# Designing a minibinder against bacterial ATP synthase subunit delta

How does a binder cover a surface that is partly greasy and partly charged? The helical site on bacterial ATP synthase subunit delta poses this problem, with alanines, leucines and a tyrosine among arginines, glutamates and amides. All structures and binding effects here are model predictions, and experiments could disagree.

Target sequence: MKWMPRYTRHQSLTSWHAFKGAFMSENAKTARAYARACFEVTQSTVERAKWSEMLAFLAAVSVDADMVRLMSSPSVNRDRLAEVMLKVSAGRLTVQGENLVRLLAENARIHVLPLIAQEFETLCRDADGRMNVRVVSAMALKEQEKIQLASALGKRLGKIITLDNEVDASLIGGAIVYAGDLVIDGSIQGRLQGLANAVIR

Starting binder: MTREERAEELAREFRELKALIERRLAEEPDPDSARLLRLVAKGERDVERRLAEGTLTEDVLDDAEELLMAGQFLAEIYRYARERRRR

The 87-residue binder meets the site mainly through its third helix, with some help from its second. Each candidate changes the current lead, initially this starting binder, and is compared with it.

## 1. I77→M

Binder I77, in the third helix, rests against target Q96 and makes a backbone hydrogen bond to target N99. In the model, I77→M appears to boost binding.

Methionine keeps both interactions and also packs against that asparagine, probably because its unbranched chain reaches further. This candidate becomes the current lead.

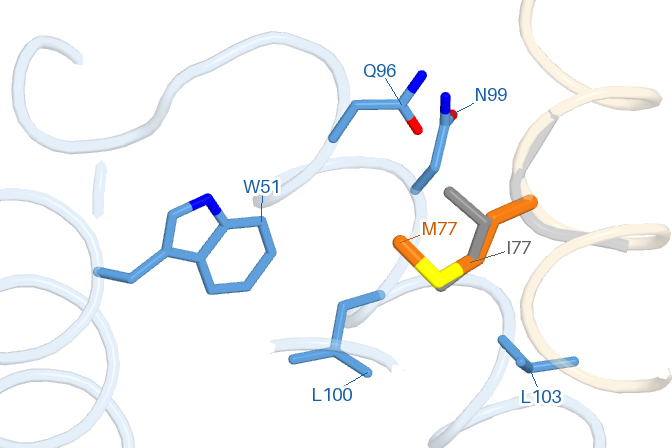
I77→M near target Q96, N99 and L103, with the old side chain gray, the new one orange and target residues blue. These views use one predicted model apiece and draw its polar contacts as dashes; the text follows the consensus of the predictions, so the two can differ.

## 2. E66→I

Binder E66 lies against target R32, A33 and R36, forming salt bridges with the arginines. Relative to the current lead, E66→I lowers predicted affinity.

Isoleucine still touches target R32 and A33 but cannot pair with a charge, and binder D63 and L67 also lose target R36. This basic patch seems to need the carboxylate, so E66 stays.

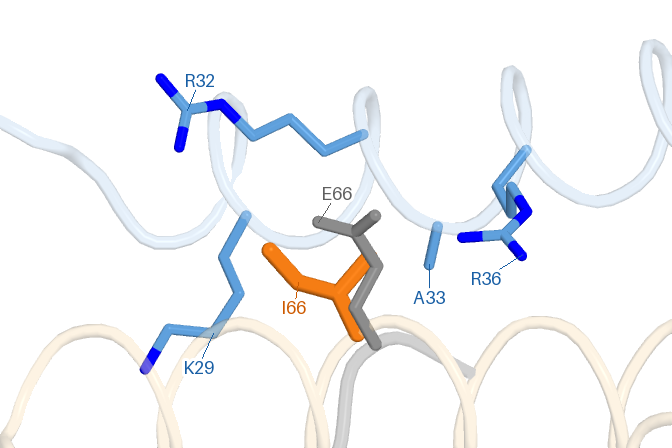
E66→I beside target R32, A33 and R36.

## 3. L67→D

Binder L67 packs against target R36. For L67→D, predicted binding is much lower.

Aspartate forms salt bridges with target R6 and R36 and touches target W3, but the binder shifts, giving up earlier contacts with target Q43 and E40. The new ion pairs apparently do not repay the rearrangement. The lead keeps L67.

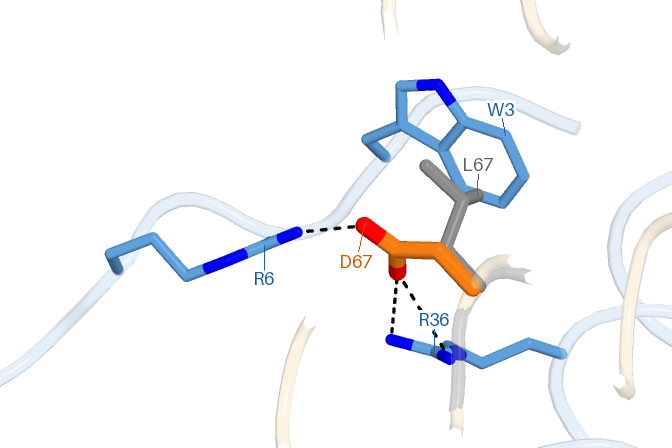
L67→D near target W3, R6 and R36, with the old binder laid onto the new pose.

## 4. L74→Y

Binder L74 sits against target A37. Introduced into the binder, L74→Y severely compromises the computed affinity.

The model finds no reliable placement for this candidate, so its contacts cannot be read. A rigid ring may be too large here, and the change is dropped.

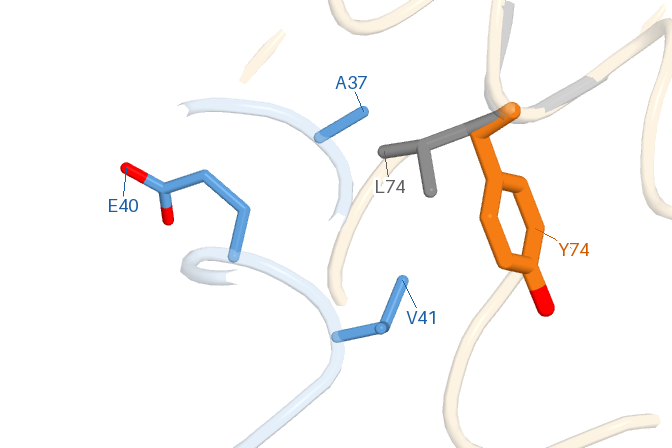
L74→Y near target A37, E40 and V41.

## 5. F73→H + M77→I

Binder F73 covers target A33, Y34 and L103, while binder M77 lies along target Q96 and N99. With F73→H + M77→I, the modelled complex seems more loosely bound.

Histidine loses target L103, and isoleucine touches that leucine in place of methionine's partners. A polar ring may suit the patch less well, but undoing the first candidate's change could itself explain the decline. Neither change is kept.

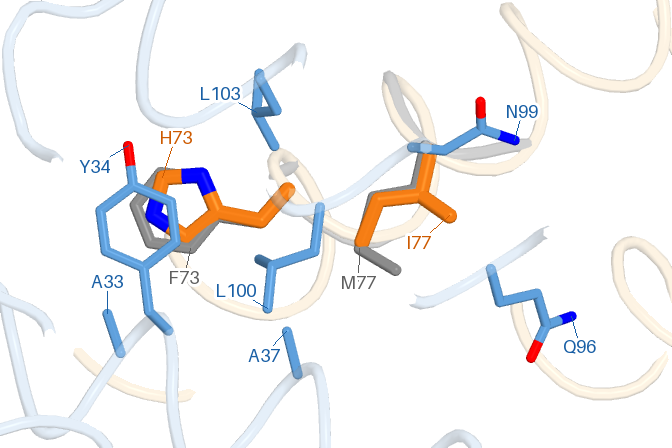
F73→H + M77→I near target Y34, N99 and L103, with the old binder laid onto the new pose.

## 6. F73→M + L74→R

Binder F73 and L74 together cover target A33, Y34, A37 and L103. For the F73→M + L74→R variant, predicted binding strength shrinks sharply.

Methionine misses target L103. Arginine retains target A37 and pairs with target E40, but binder L39 loses that glutamate and binder R35 loses target Q43. Either change could be responsible, and both are discarded.

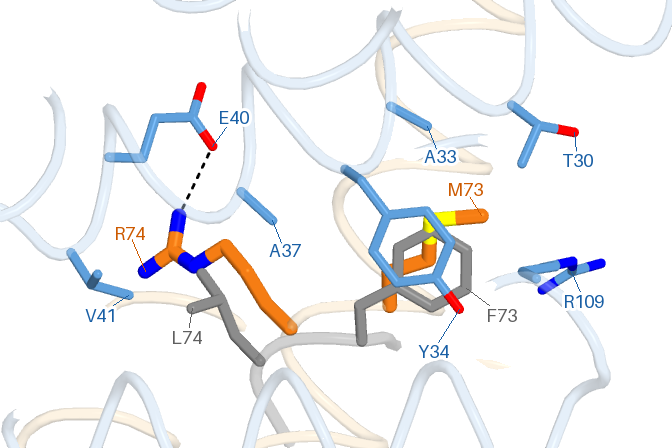
F73→M + L74→R near target Y34, A37 and E40.

## 7. A70→V

Binder A70 nestles against target R36 and A37. The calculation suggests that A70→V badly compromises binding.

Valine adds a contact with target A33, yet the second helix lets go of target E40 and Q43, and binder D63 loses its salt bridge. Where helices approach closely, a branched side chain can act as a wedge, which may happen here. Alanine remains.

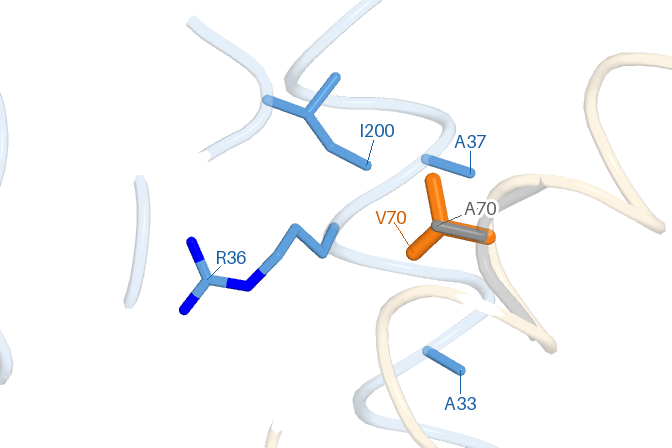
A70→V against target A33, R36 and A37, with the old binder laid onto the new pose.

## 8. F73→E + R84→W

Binder F73 occupies the patch around target Y34, and binder R84 lies near the like charge of target R102. Against the current lead, F73→E + R84→W greatly lowers expected affinity.

No dependable binding arrangement emerges. Burying a carboxylate on a nonpolar patch is a plausible cost, but tryptophan's share is unknown. The lead is unchanged.

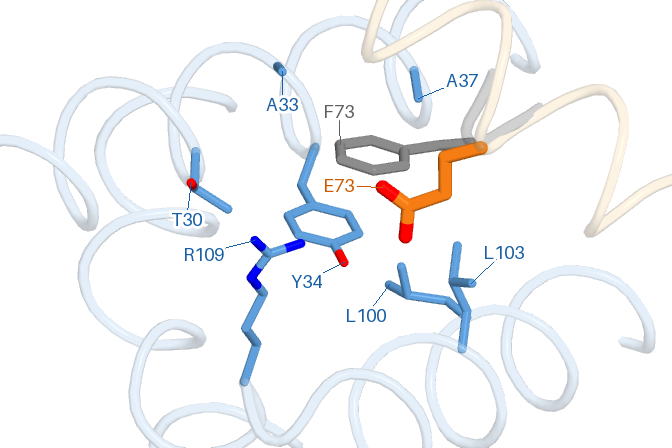
F73→E near target A33, Y34 and L103, with the variant laid onto the earlier design's pose.

## 9. D63→W

Binder D63 forms a salt bridge with target R36. For D63→W, computed binding is far lower.

Tryptophan leans on the arginine without balancing its charge, and binder E66 stops packing against it. The bulky ring may disturb this charged patch, though the contacts do not fully explain so large a drop. D63 is retained.

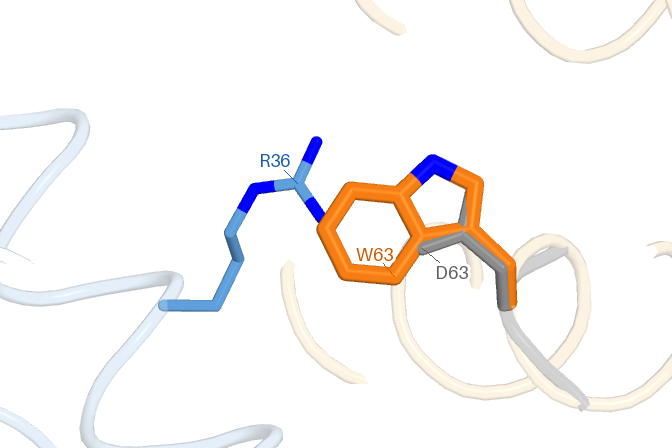
D63→W beside target R36.

## 10. L39→H + F73→V

Binder L39, in the second helix, touches target E40, while binder F73 spans target A33, Y34 and L103. Together, L39→H + F73→V give a compromised affinity in the model.

Histidine finds no lasting partner, and valine reaches only target Y34 and A37. Binder R79 gains a salt bridge with target E106, but contacts with target Q43 and R36 are lost. Poorer packing at either changed position could be the cause, and the pair is set aside.

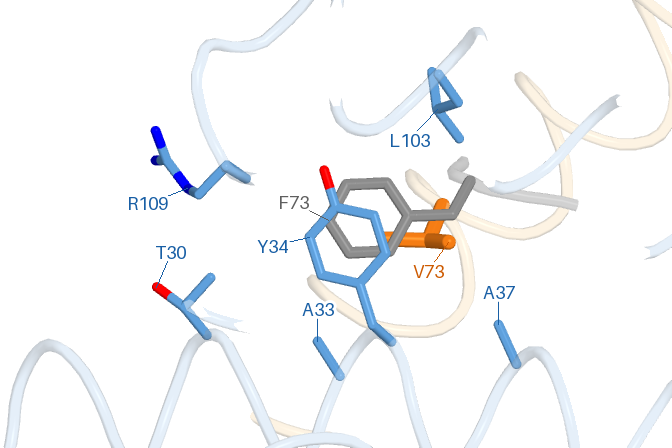
F73→V near target Y34, A37 and L103.

## 11. F73→E + M77→I

Binder F73 lies on target A33, Y34 and L103, and binder M77 on target Q96 and N99. With F73→E + M77→I, the predicted complex seems much more loosely bound.

Glutamate pairs with target R109 but loses target A33, and isoleucine loses target N99. Candidate 5 also carries I77 and falls less far, suggesting that an acid suits position 73 less well than histidine does. Neither change carries forward.

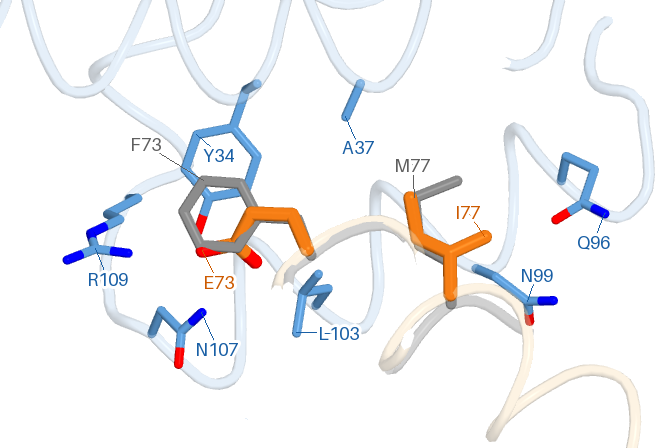
F73→E + M77→I near target Y34, Q96, L103 and R109.

## 12. F73→S

The ring of binder F73 bridges target A33 and Y34 to target L103. For the F73→S variant, the strength of binding is predicted to shrink.

Serine touches only the tyrosine. Because this change comes alone, it shows the value of phenylalanine, which probably lies in its broad nonpolar face. F73 stays.

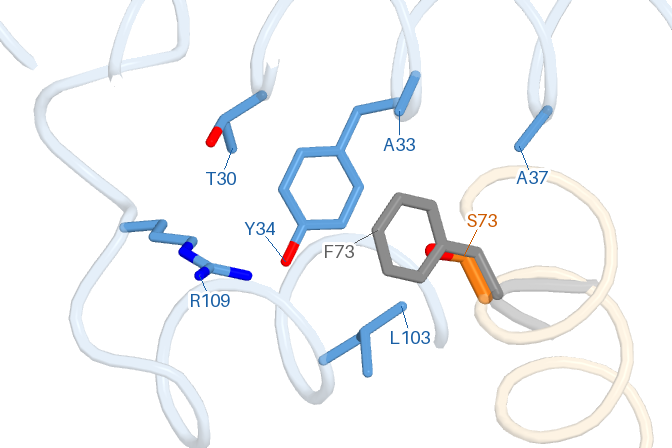
F73→S near target A33, Y34 and L103.

## 13. L67→A + M77→I

Binder L67 contacts target R36, and binder M77 contacts target Q96 and N99. According to the model, L67→A + M77→I appears to weaken binding.

Alanine only grazes the arginine. Isoleucine keeps the backbone hydrogen bond to target N99 but no longer packs against it. Since I77 already trails methionine, alanine's own cost is uncertain. The lead stands.

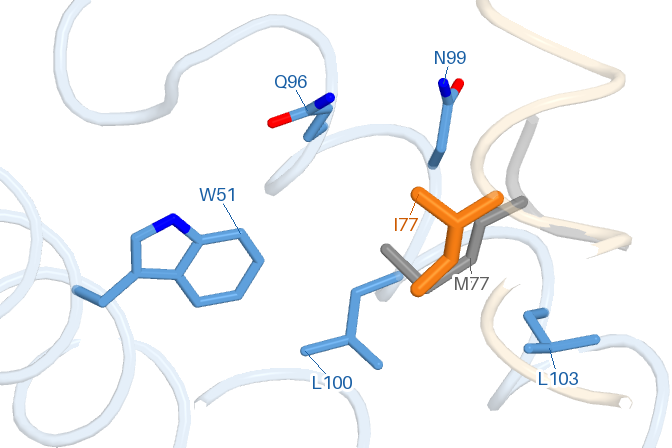
M77→I near target Q96, N99 and L103.

## 14. E76→Q + A81→N

Binder E76 packs against target L103, and binder A81 just brushes target N99. Compared with the current lead, E76→Q + A81→N raises predicted affinity.

Glutamine keeps the leucine contact without a charge. Binder N81 and R84 now hydrogen-bond to target N99, and binder M77 reaches target L103. Either change could drive the gain, which comes despite binder D63 and L67 losing target R36. This candidate becomes the current lead.

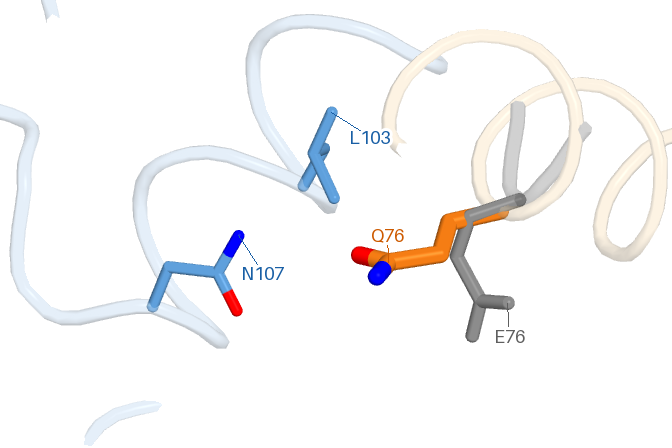
E76→Q beside target L103 and N107.

## 15. M77→F

Binder M77 now touches target Q96, N99, L100 and L103. For M77→F, modelled binding is lower.

Phenylalanine reaches further, to target V41 and W51, but the backbone hydrogen bond disappears. Binder F73 also loses target A33, and binder Y78 loses target Q96. The stiff ring may displace its neighbours in a space that flexible methionine fits. M77 is kept.

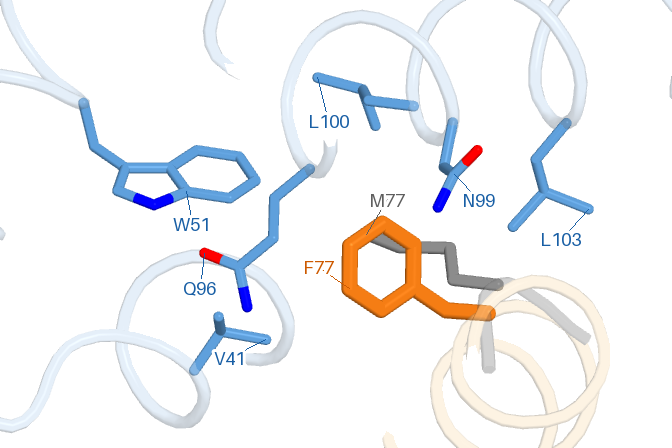
M77→F among target V41, W51, Q96, N99, L100 and L103.

## The resulting design

Candidate 14 is the best overall, carrying I77→M + E76→Q + A81→N. It is predicted to bind far better than the starting binder, and the model is confident of its interface.

Final binder: MTREERAEELAREFRELKALIERRLAEEPDPDSARLLRLVAKGERDVERRLAEGTLTEDVLDDAEELLMAGQFLAQMYRYNRERRRR

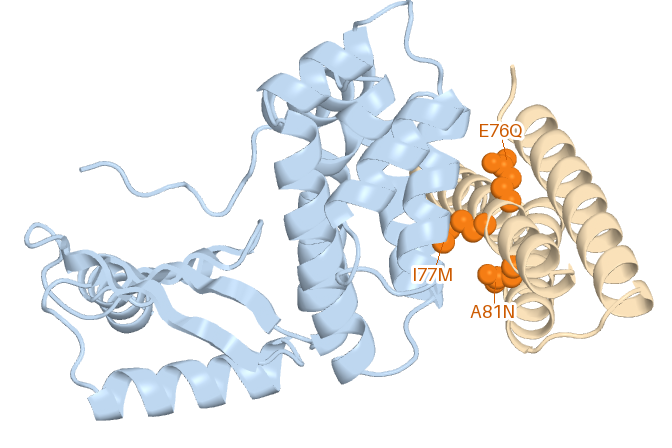
The final complex, with the target pale blue, the binder pale orange and side chains that differ from the start as orange spheres.

## What this target wants

At the centre, the predictions favor a fitted nonpolar surface: small A70 against target R36 and A37, L74 on target A37, aromatic F73 across target A33, Y34 and L103, and flexible M77 beside target Q96 and N99.

Around it, they favor matching polar groups. Binder E66 supplies an acid for target R32 and R36, while the neutral amides Q76 and N81, tested only together, suit the region around target L103 and N99. Binder E65 pairs with target K29, and binder R79 and Y80 engage target E106, though no candidate tests these positions.

The predictions argue against extra bulk at binder positions 63, 70 and 74, an acid at 67 or 73, and a rigid ring at 77. A new salt bridge or broader contact is not enough when the surrounding fit suffers.